# Fitting a nanobody to a strand edge of ferrous iron transport protein A

An exposed strand edge poses a mixed chemical problem. Its backbone offers hydrogen bonds that demand exact alignment, while the greasy and charged side chains around it each need a suitable neighbor. Ferrous iron transport protein A from Ruminobacter presents such a site, bordered by helices and a loop.

Target sequence: MILKDMKVGQRGRIIKLHSEGTYNRRLCEMGFIPGTEFTVTHCAPLGSPMAIAVRGYEIIVGIDDARKVEVETI

Starting nanobody: QVQLVESGGGLVQAGGSLRLSCAASGRTSSITAFGWFRQAPGKEREIVGAIVWALDPPYYADSVRGRVTISRDYAQNTVYLQMNSLKPEDTAVYYCAAVAGSESFNINDPNDYDYWGQGTQVTVSS

Modelled complex:
Amino acid sequence: MILKDMKVGQRGRIIKLHSEGTYNRRLCEMGFIPGTEFTVTHCAPLGSPMAIAVRGYEIIVGIDDARKVEVETI
Amino acid sequence: QVQLVESGGGLVQAGGSLRLSCAASGRTSSITAFGWFRQAPGKEREIVGAIVWALDPPYYADSVRGRVTISRDYAQNTVYLQMNSLKPEDTAVYYCAAVAGSESFNINDPNDYDYWGQGTQVTVSS
Repeated sequence: MILKDMKVGQRGRIIKLHSEGTYNRRLCEMGFIPGTEFTVTHCAPLGSPMAIAVRGYEIIVGIDDARKVEVETI
Repeated sequence: QVQLVESGGGLVQAGGSLRLSCAASGRTSSITAFGWFRQAPGKEREIVGAIVWALDPPYYADSVRGRVTISRDYAQNTVYLQMNSLKPEDTAVYYCAAVAGSESFNINDPNDYDYWGQGTQVTVSS
């Protein structure tokens, strides 16, 4: 499933990202790497932006990124 | 171009309160979030809290949770940081910062913020 479709309070694990150059590097630097666990903490009424908690950080995820991150619920 | 100006800092006794203001001017329509950061002597700049336009409620760091409130005045393009029950360890320079655009960002990372004020000193005496 993709990150965009997760709901507030769900826990997940990152499976896969798109591998587009600089864009993918920025996501990896923020902690979007395969195997990373996260919790969805907030979601705007229209589904974007959304917030996730990762290793003590709070990441605000824009719609383009939320569509490109494959995840699983845990 | 966006300019941020902080005000409201000063000297206060432990247990007291202060309200900081951050006035934004310029091309503010692209701003999607404001963050309050602080830097104590000899320490790295750390998040205090942030308000993201589309999300509720504001984010607060654990070290200040329950003692601070972030609010905004859309008519004046101003964001406030209300601090209560102040402690000597809250002594720091407080900075307002803003994020522009819709890209993903880490609330906690100062390097993800596009615009910064010059800071206002808060000193809490015991």

Nothing here is measured: both the structures and the outcomes are computed predictions. Numbering runs sequentially along each chain, with no antibody scheme. Every swap is in the binder, and each variant is built on and compared with the reference, the best design so far.

In the starting model, the binder's CDR3 pairs its backbone with target E58 and I60, while CDR2 covers the neighboring surface from target H42 to P49.

## CDR3 between the strand and the helices

The first variant swaps S to N at position 104 and D to Y at position 112, and it ranks lower. Binder S104 hydrogen-bonds to target D65 and the G62 backbone, and its own backbone bonds to target R26. Asparagine keeps the D65 and G62 bonds but loses the one to R26. The tyrosine lies against target R26 and M30, which the aspartate only grazed, and binder E103 gains a backbone bond to target G62. Added contacts evidently need not improve a design.

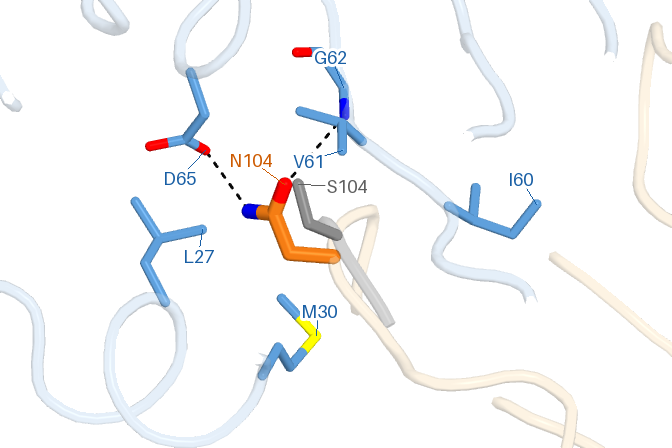
S to N at position 104, with the old side chain gray, the new one orange, and target residues including M30, G62 and D65 blue. Here and below, any dashes link polar atoms that lie close in one sampled model; the description keeps to bonds found in a majority of the models.

Swapping S to V at position 104 and F to L at position 105 gives a large predicted loss. The model cannot place this binder reliably, so there are no new contacts to read. Valine lacks serine's hydrogen-bonding hydroxyl, and leucine replaces a ring that rested on target I60. Either could contribute.

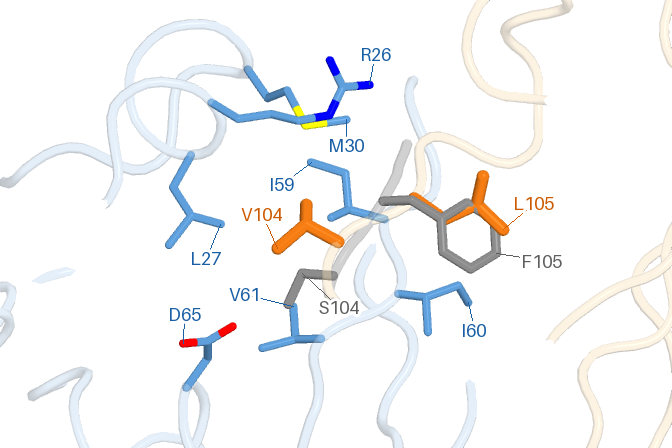
S to V at position 104 and F to L at position 105, near target R26, M30, I60 and D65.

With S to L at position 102 and S to V at position 104, the design scores far below the reference. Its placement is again uncertain. Binder S102 only brushed target G62, so suspicion falls on the recurring valine, though it is never tested alone.

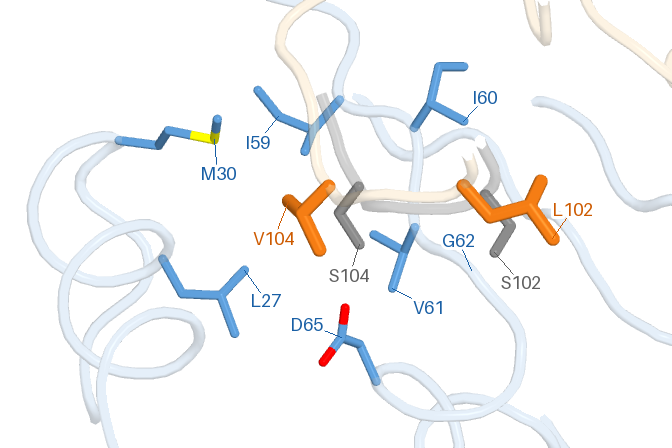
S to V at position 104 and S to L at position 102, near target V61, G62 and D65.

The next variant combines P to Q at position 57 with I to K at position 107, and ranks lower. Glutamine hydrogen-bonds to target H42, which proline hardly reached. Lysine keeps isoleucine's backbone bond to target E58 and its packing on E58 and I60, and adds a salt bridge to E58. These contacts do not explain the loss, although holding a charge against greasy I60 may carry a cost.

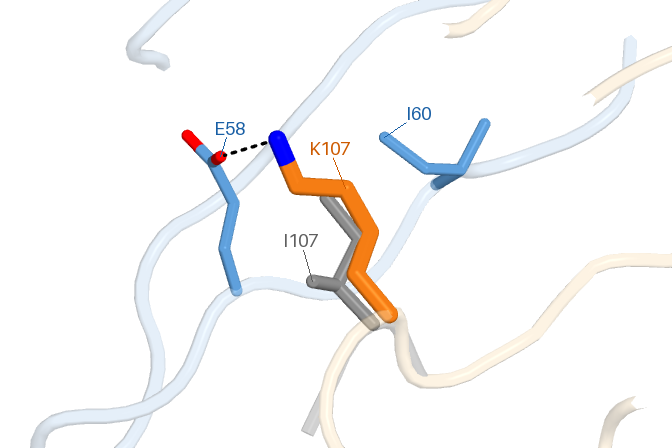
I to K at position 107, beside target E58 and I60.

Changing S to V at position 104 and N to T at position 108 is predicted to destabilize the complex greatly. No dependable arrangement emerges. Binder N108 had leaned on target Y57 and bonded to the E58 backbone, which threonine may not manage, but the missing hydroxyl at 104 remains the common thread.

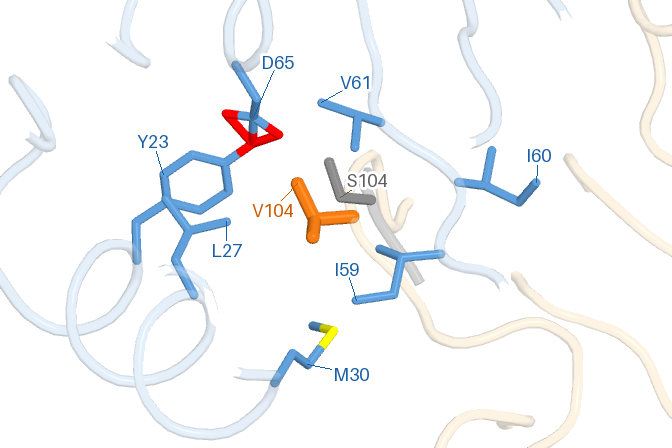
S to V at position 104, with target Y23, L27, M30 and D65.

A variant with L to D at position 55, P to A at position 57 and S to R at position 104 ranks far lower. It too lacks a trustworthy structure. Aspartate brings charge to where leucine covered target H42, C43, A44 and P49, and arginine is probably too long for serine's niche. The proline had little contact to lose.

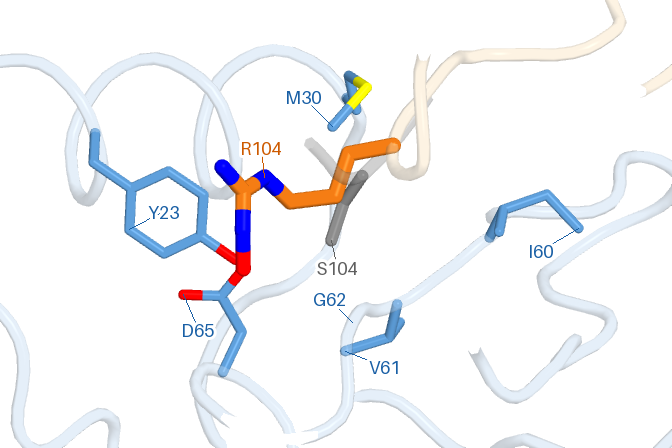
S to R at position 104, with target Y23, M30, V61 and D65.

## Along the target strand, from Y57 to G62

Swapping I to N at position 107 and N to K at position 108 brings a predicted loss. The binding geometry is unresolved. A plausible cause is that polar asparagine substitutes poorly for isoleucine against target I60, while lysine may disturb the old contacts with target Y57 and E58.

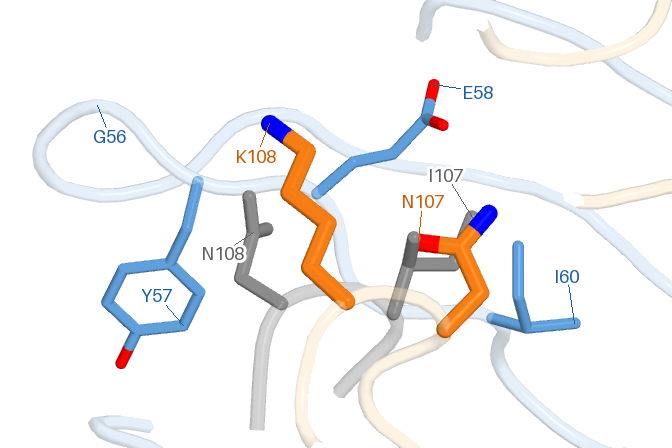
I to N at position 107 and N to K at position 108, near target Y57, E58 and I60.

Y to W at position 59, together with F to Y at position 105, leaves the ranking essentially unchanged. Tryptophan rests on target E58 as its predecessor did, and binder Y105 preserves both the backbone bond and the packing with target I60. These aromatic exchanges seem tolerated, and the starting design remains the reference.

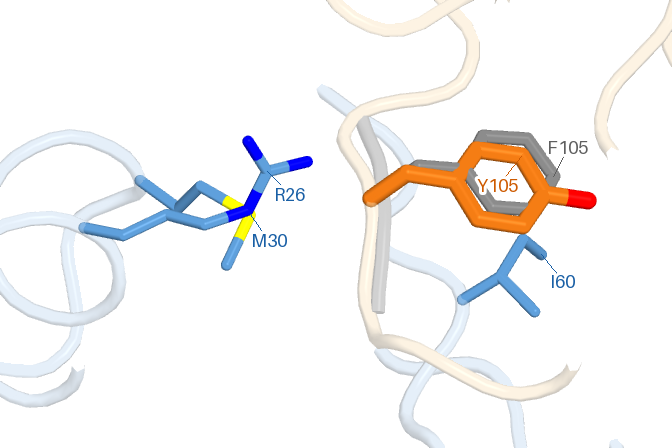
F to Y at position 105, with target R26, M30 and I60.

Y to R at position 59, together with N to R at position 106, ranks higher and becomes the reference. Binder R59 still lies against target E58, now with a salt bridge, and hydrogen-bonds to target H42. Where binder N106 touched target Y57 and I59, arginine spans Y57 and M30 and bonds to the E29 backbone. Its long stem and charged tip plausibly suit this mixed surface.

Nearby, binder L55 trades target H42 for I60, binder S104 meets target M30, and binder N108 loses its bond to target E58. Neither arginine can take sole credit.

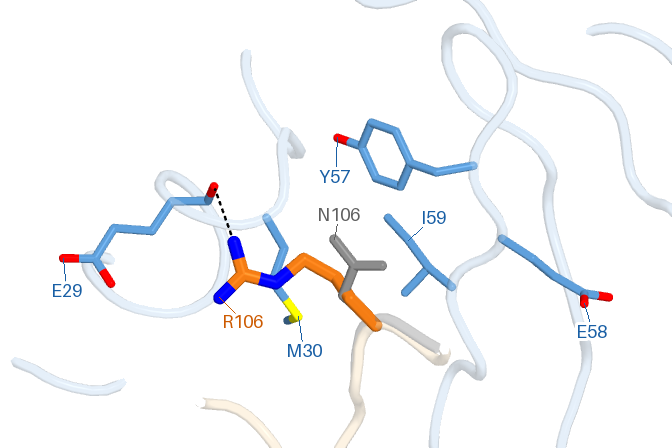
N to R at position 106, with target E29, M30, Y57 and I59.

The swaps S to T at position 104, I to V at position 107 and N to G at position 108 yield a predicted gain, and all are carried forward. Threonine retains serine's bonds to target R26, G62 and D65 and its packing on M30 and V61. It has nearly valine's shape but keeps a hydroxyl, which supports the idea that the hydroxyl matters here.

Binder V107 makes the same contacts as isoleucine, and position 108 has no lasting contact before or after. Binder E103 gains a backbone bond to target G62, while binder R59 loses its bond to target H42. The loop may simply sit better along the strand.

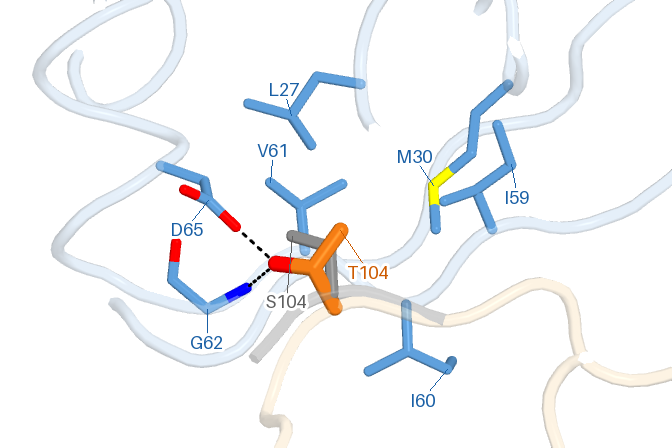
S to T at position 104, with target L27, M30, V61, G62 and D65.

## Side chains around target R26, M30 and E58

A variant carrying R to A at position 59, E to P at position 103 and R to D at position 106 scores far below the reference. The model finds no convincing placement. Alanine cannot form the salt bridge to target E58, proline may disrupt backbone pairing with target G62, and aspartate is a short, charged replacement for the arginine lying across target M30 and Y57.

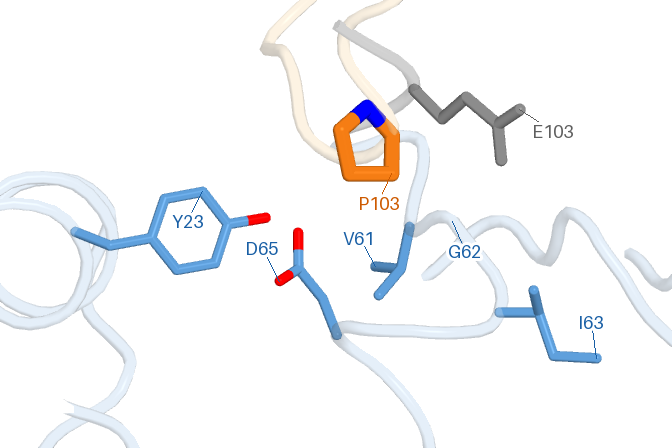
E to P at position 103, overlaid on the reference pose near target Y23, G62 and D65.

Combining F to W at position 105, V to K at position 107 and D to Y at position 112 produces a large predicted loss. With no reliable structure, the cause is open. Both residues that rested on target I60 grow larger, which could crowd the paired backbones. Binder K107 and Y112 have also each appeared in a lower-ranking variant already.

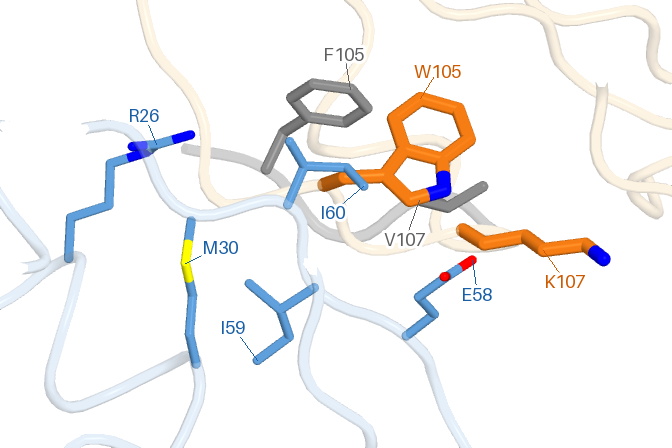
F to W at position 105 and V to K at position 107, overlaid on the reference pose near target M30, E58 and I60.

Next come R to Y at position 59, R to A at position 106 and N to D at position 111, which together rank lower. Tyrosine touches target E58 without a salt bridge, and alanine reaches target M30 but no longer Y57. Position 111 stays out of steady contact. Reduced coverage at 106 is one reasonable explanation.

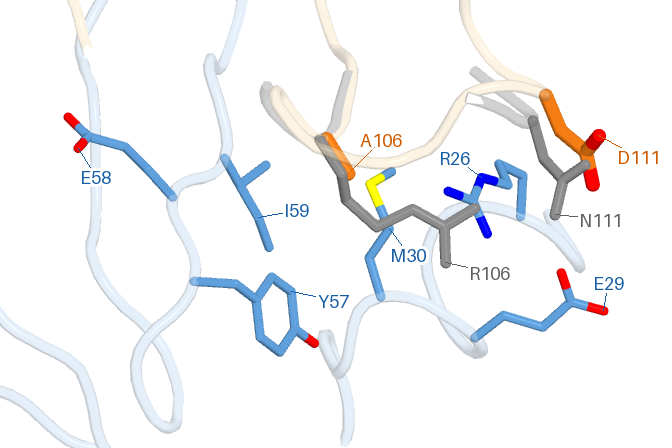
R to A at position 106 and N to D at position 111, with target E29, M30 and Y57.

Swapping L to N at position 55, R to S at position 106 and D to R at position 112 is predicted to destabilize the complex severely. Asparagine gives up leucine's packing on target C43, A44, P49 and I60, and serine only skims the surface that arginine covered. Binder R112 sits near target R26, where like charges should repel.

The interface also shifts. Binder W53 replaces A54 against target P49, binder D56 and T104 meet target H42 and F32 respectively, and binder E103 loses its bond to target G62.

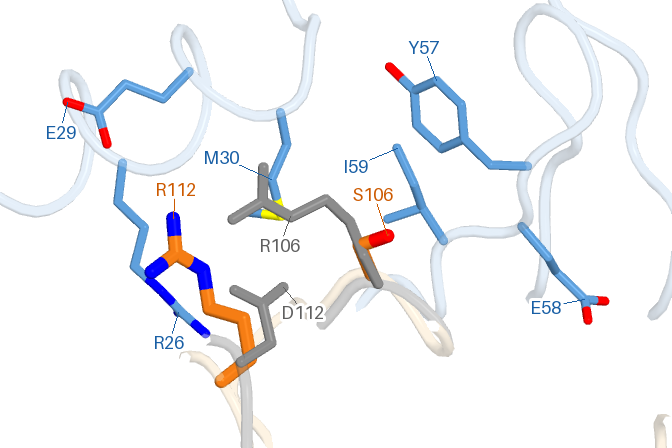
R to S at position 106 and D to R at position 112, with target R26, M30 and Y57.

## CDR2 and the surface around target H42

With P to T at position 57 and G to L at position 101, the design scores above the reference and replaces it. Threonine just grazes target H42, position 101 makes no persistent contact in either form, and binder L55 slips off target I60. The contacts do not account for the gain, though an effect on loop shape is possible when proline and glycine are replaced.

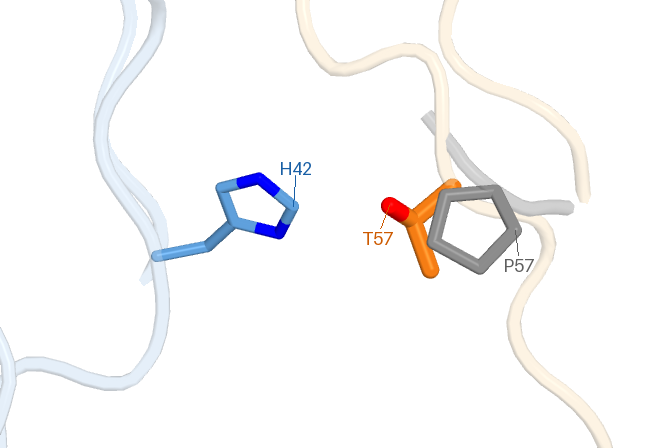
P to T at position 57, beside target H42.

Changing I to T at position 31 and R to Y at position 59 scores about level, so the reference stays. Position 31, in CDR1, does not engage the target. Tyrosine loses the salt bridge and most of the contact with target E58, which suggests that this attractive-looking charge pair contributes little here.

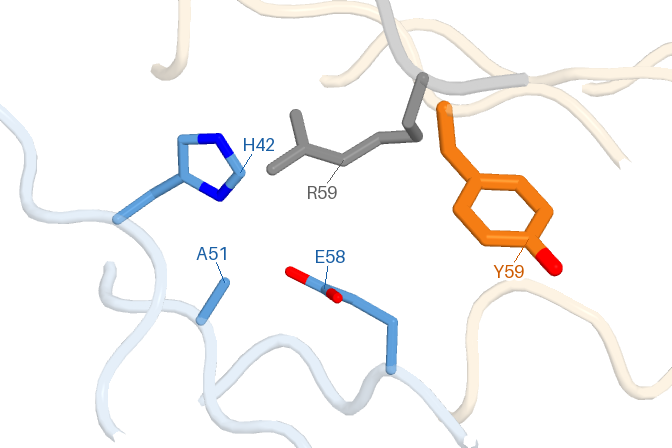
R to Y at position 59, with target H42, A51 and E58.

The pair L to P at position 55 and R to H at position 106 ranks lower. Leucine sat against target H42, A44 and P49, whereas proline scarcely reaches H42 and A44, and binder A54 also leaves P49. Histidine keeps the packing on target M30, adding a bond to its backbone and contact with target I59. The thinner CDR2 packing seems the likelier cause.

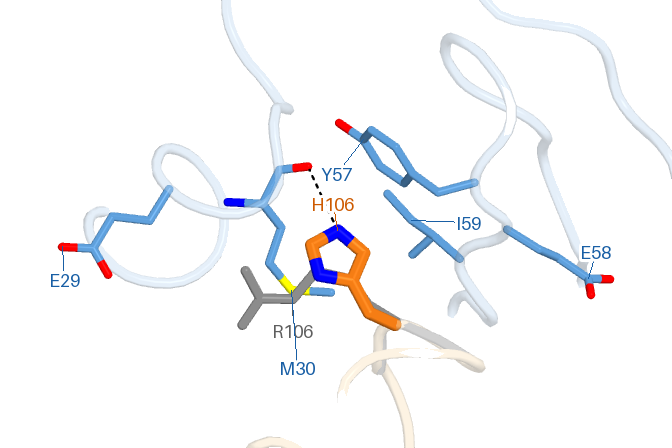
R to H at position 106, with target M30, Y57 and I59.

A variant with I to T at position 31, D to G at position 56 and R to Y at position 59 shows no clear change and is not kept. Positions 31 and 56 have no stable contact either way, and tyrosine now lets go of target E58. Again the salt bridge appears dispensable.

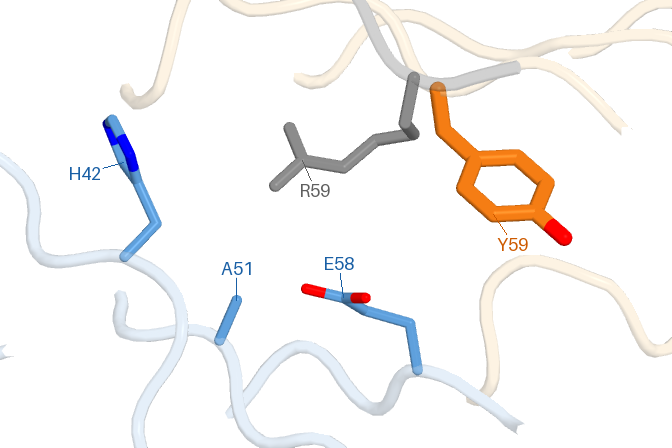
R to Y at position 59 in this variant, near target H42, A51 and E58.

Swapping T to K at position 32 and L to M at position 55 is predicted to stabilize the complex, and both swaps are kept. Methionine retains leucine's contacts with target H42, A44 and P49 and extends to M50, A51 and I60. Its longer, flexible chain plausibly fills this largely nonpolar patch better. Binder S102 loses a hydrogen bond to target R26. Position 32 has no regular contact before or after, though an indirect contribution from lysine cannot be excluded.

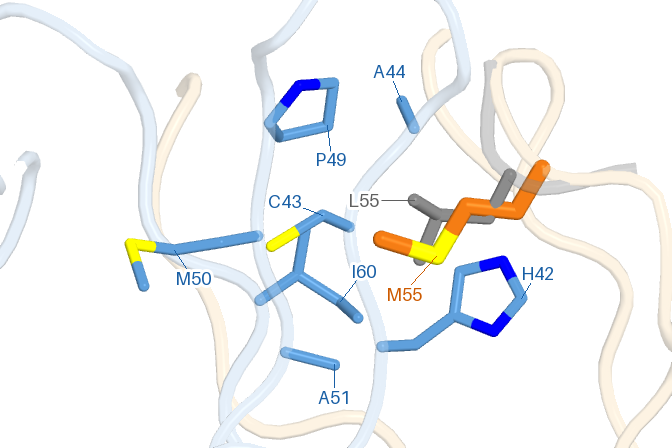
L to M at position 55, with target H42, A44, P49, M50, A51 and I60.

## The whole interface

That variant is the best overall and ranks far above the start. It differs from the starting binder by K32, M55, T57, R59, L101, T104, R106, V107 and G108, and its interface is modelled with confidence.

Final nanobody: QVQLVESGGGLVQAGGSLRLSCAASGRTSSIKAFGWFRQAPGKEREIVGAIVWAMDTPRYADSVRGRVTISRDYAQNTVYLQMNSLKPEDTAVYYCAAVALSETFRVGDPNDYDYWGQGTQVTVSS

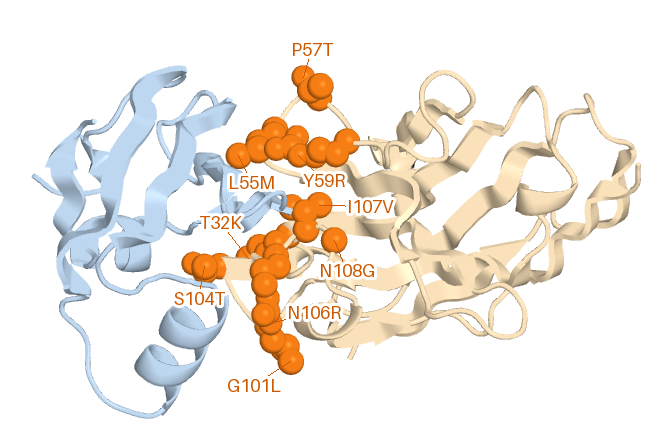
The final complex, with the target pale blue, the binder pale orange, and side chains that differ from the start as orange spheres.

The predictions favor a CDR3 whose backbone at positions 103, 105 and 107 pairs with target G62, I60 and E58. Along it, they favor a small hydroxyl-bearing residue at 104 beside target D65, phenylalanine or tyrosine at 105, and valine or isoleucine at 107 against target I60. Arginine suits 106, over target M30 and Y57, and aspartate suits 112, where it forms a salt bridge with target R26 in the final model. In CDR2, they favor a long, flexible hydrophobic residue at 55, while 59 accepts arginine or an aromatic ring.

Because the swaps come in groups, each preference is an inference. The predictions argue against valine or a long side chain at 104, proline at 103, short residues at 106, polar or charged residues at 107, tyrosine or arginine at 112, and short polar residues or proline at 55.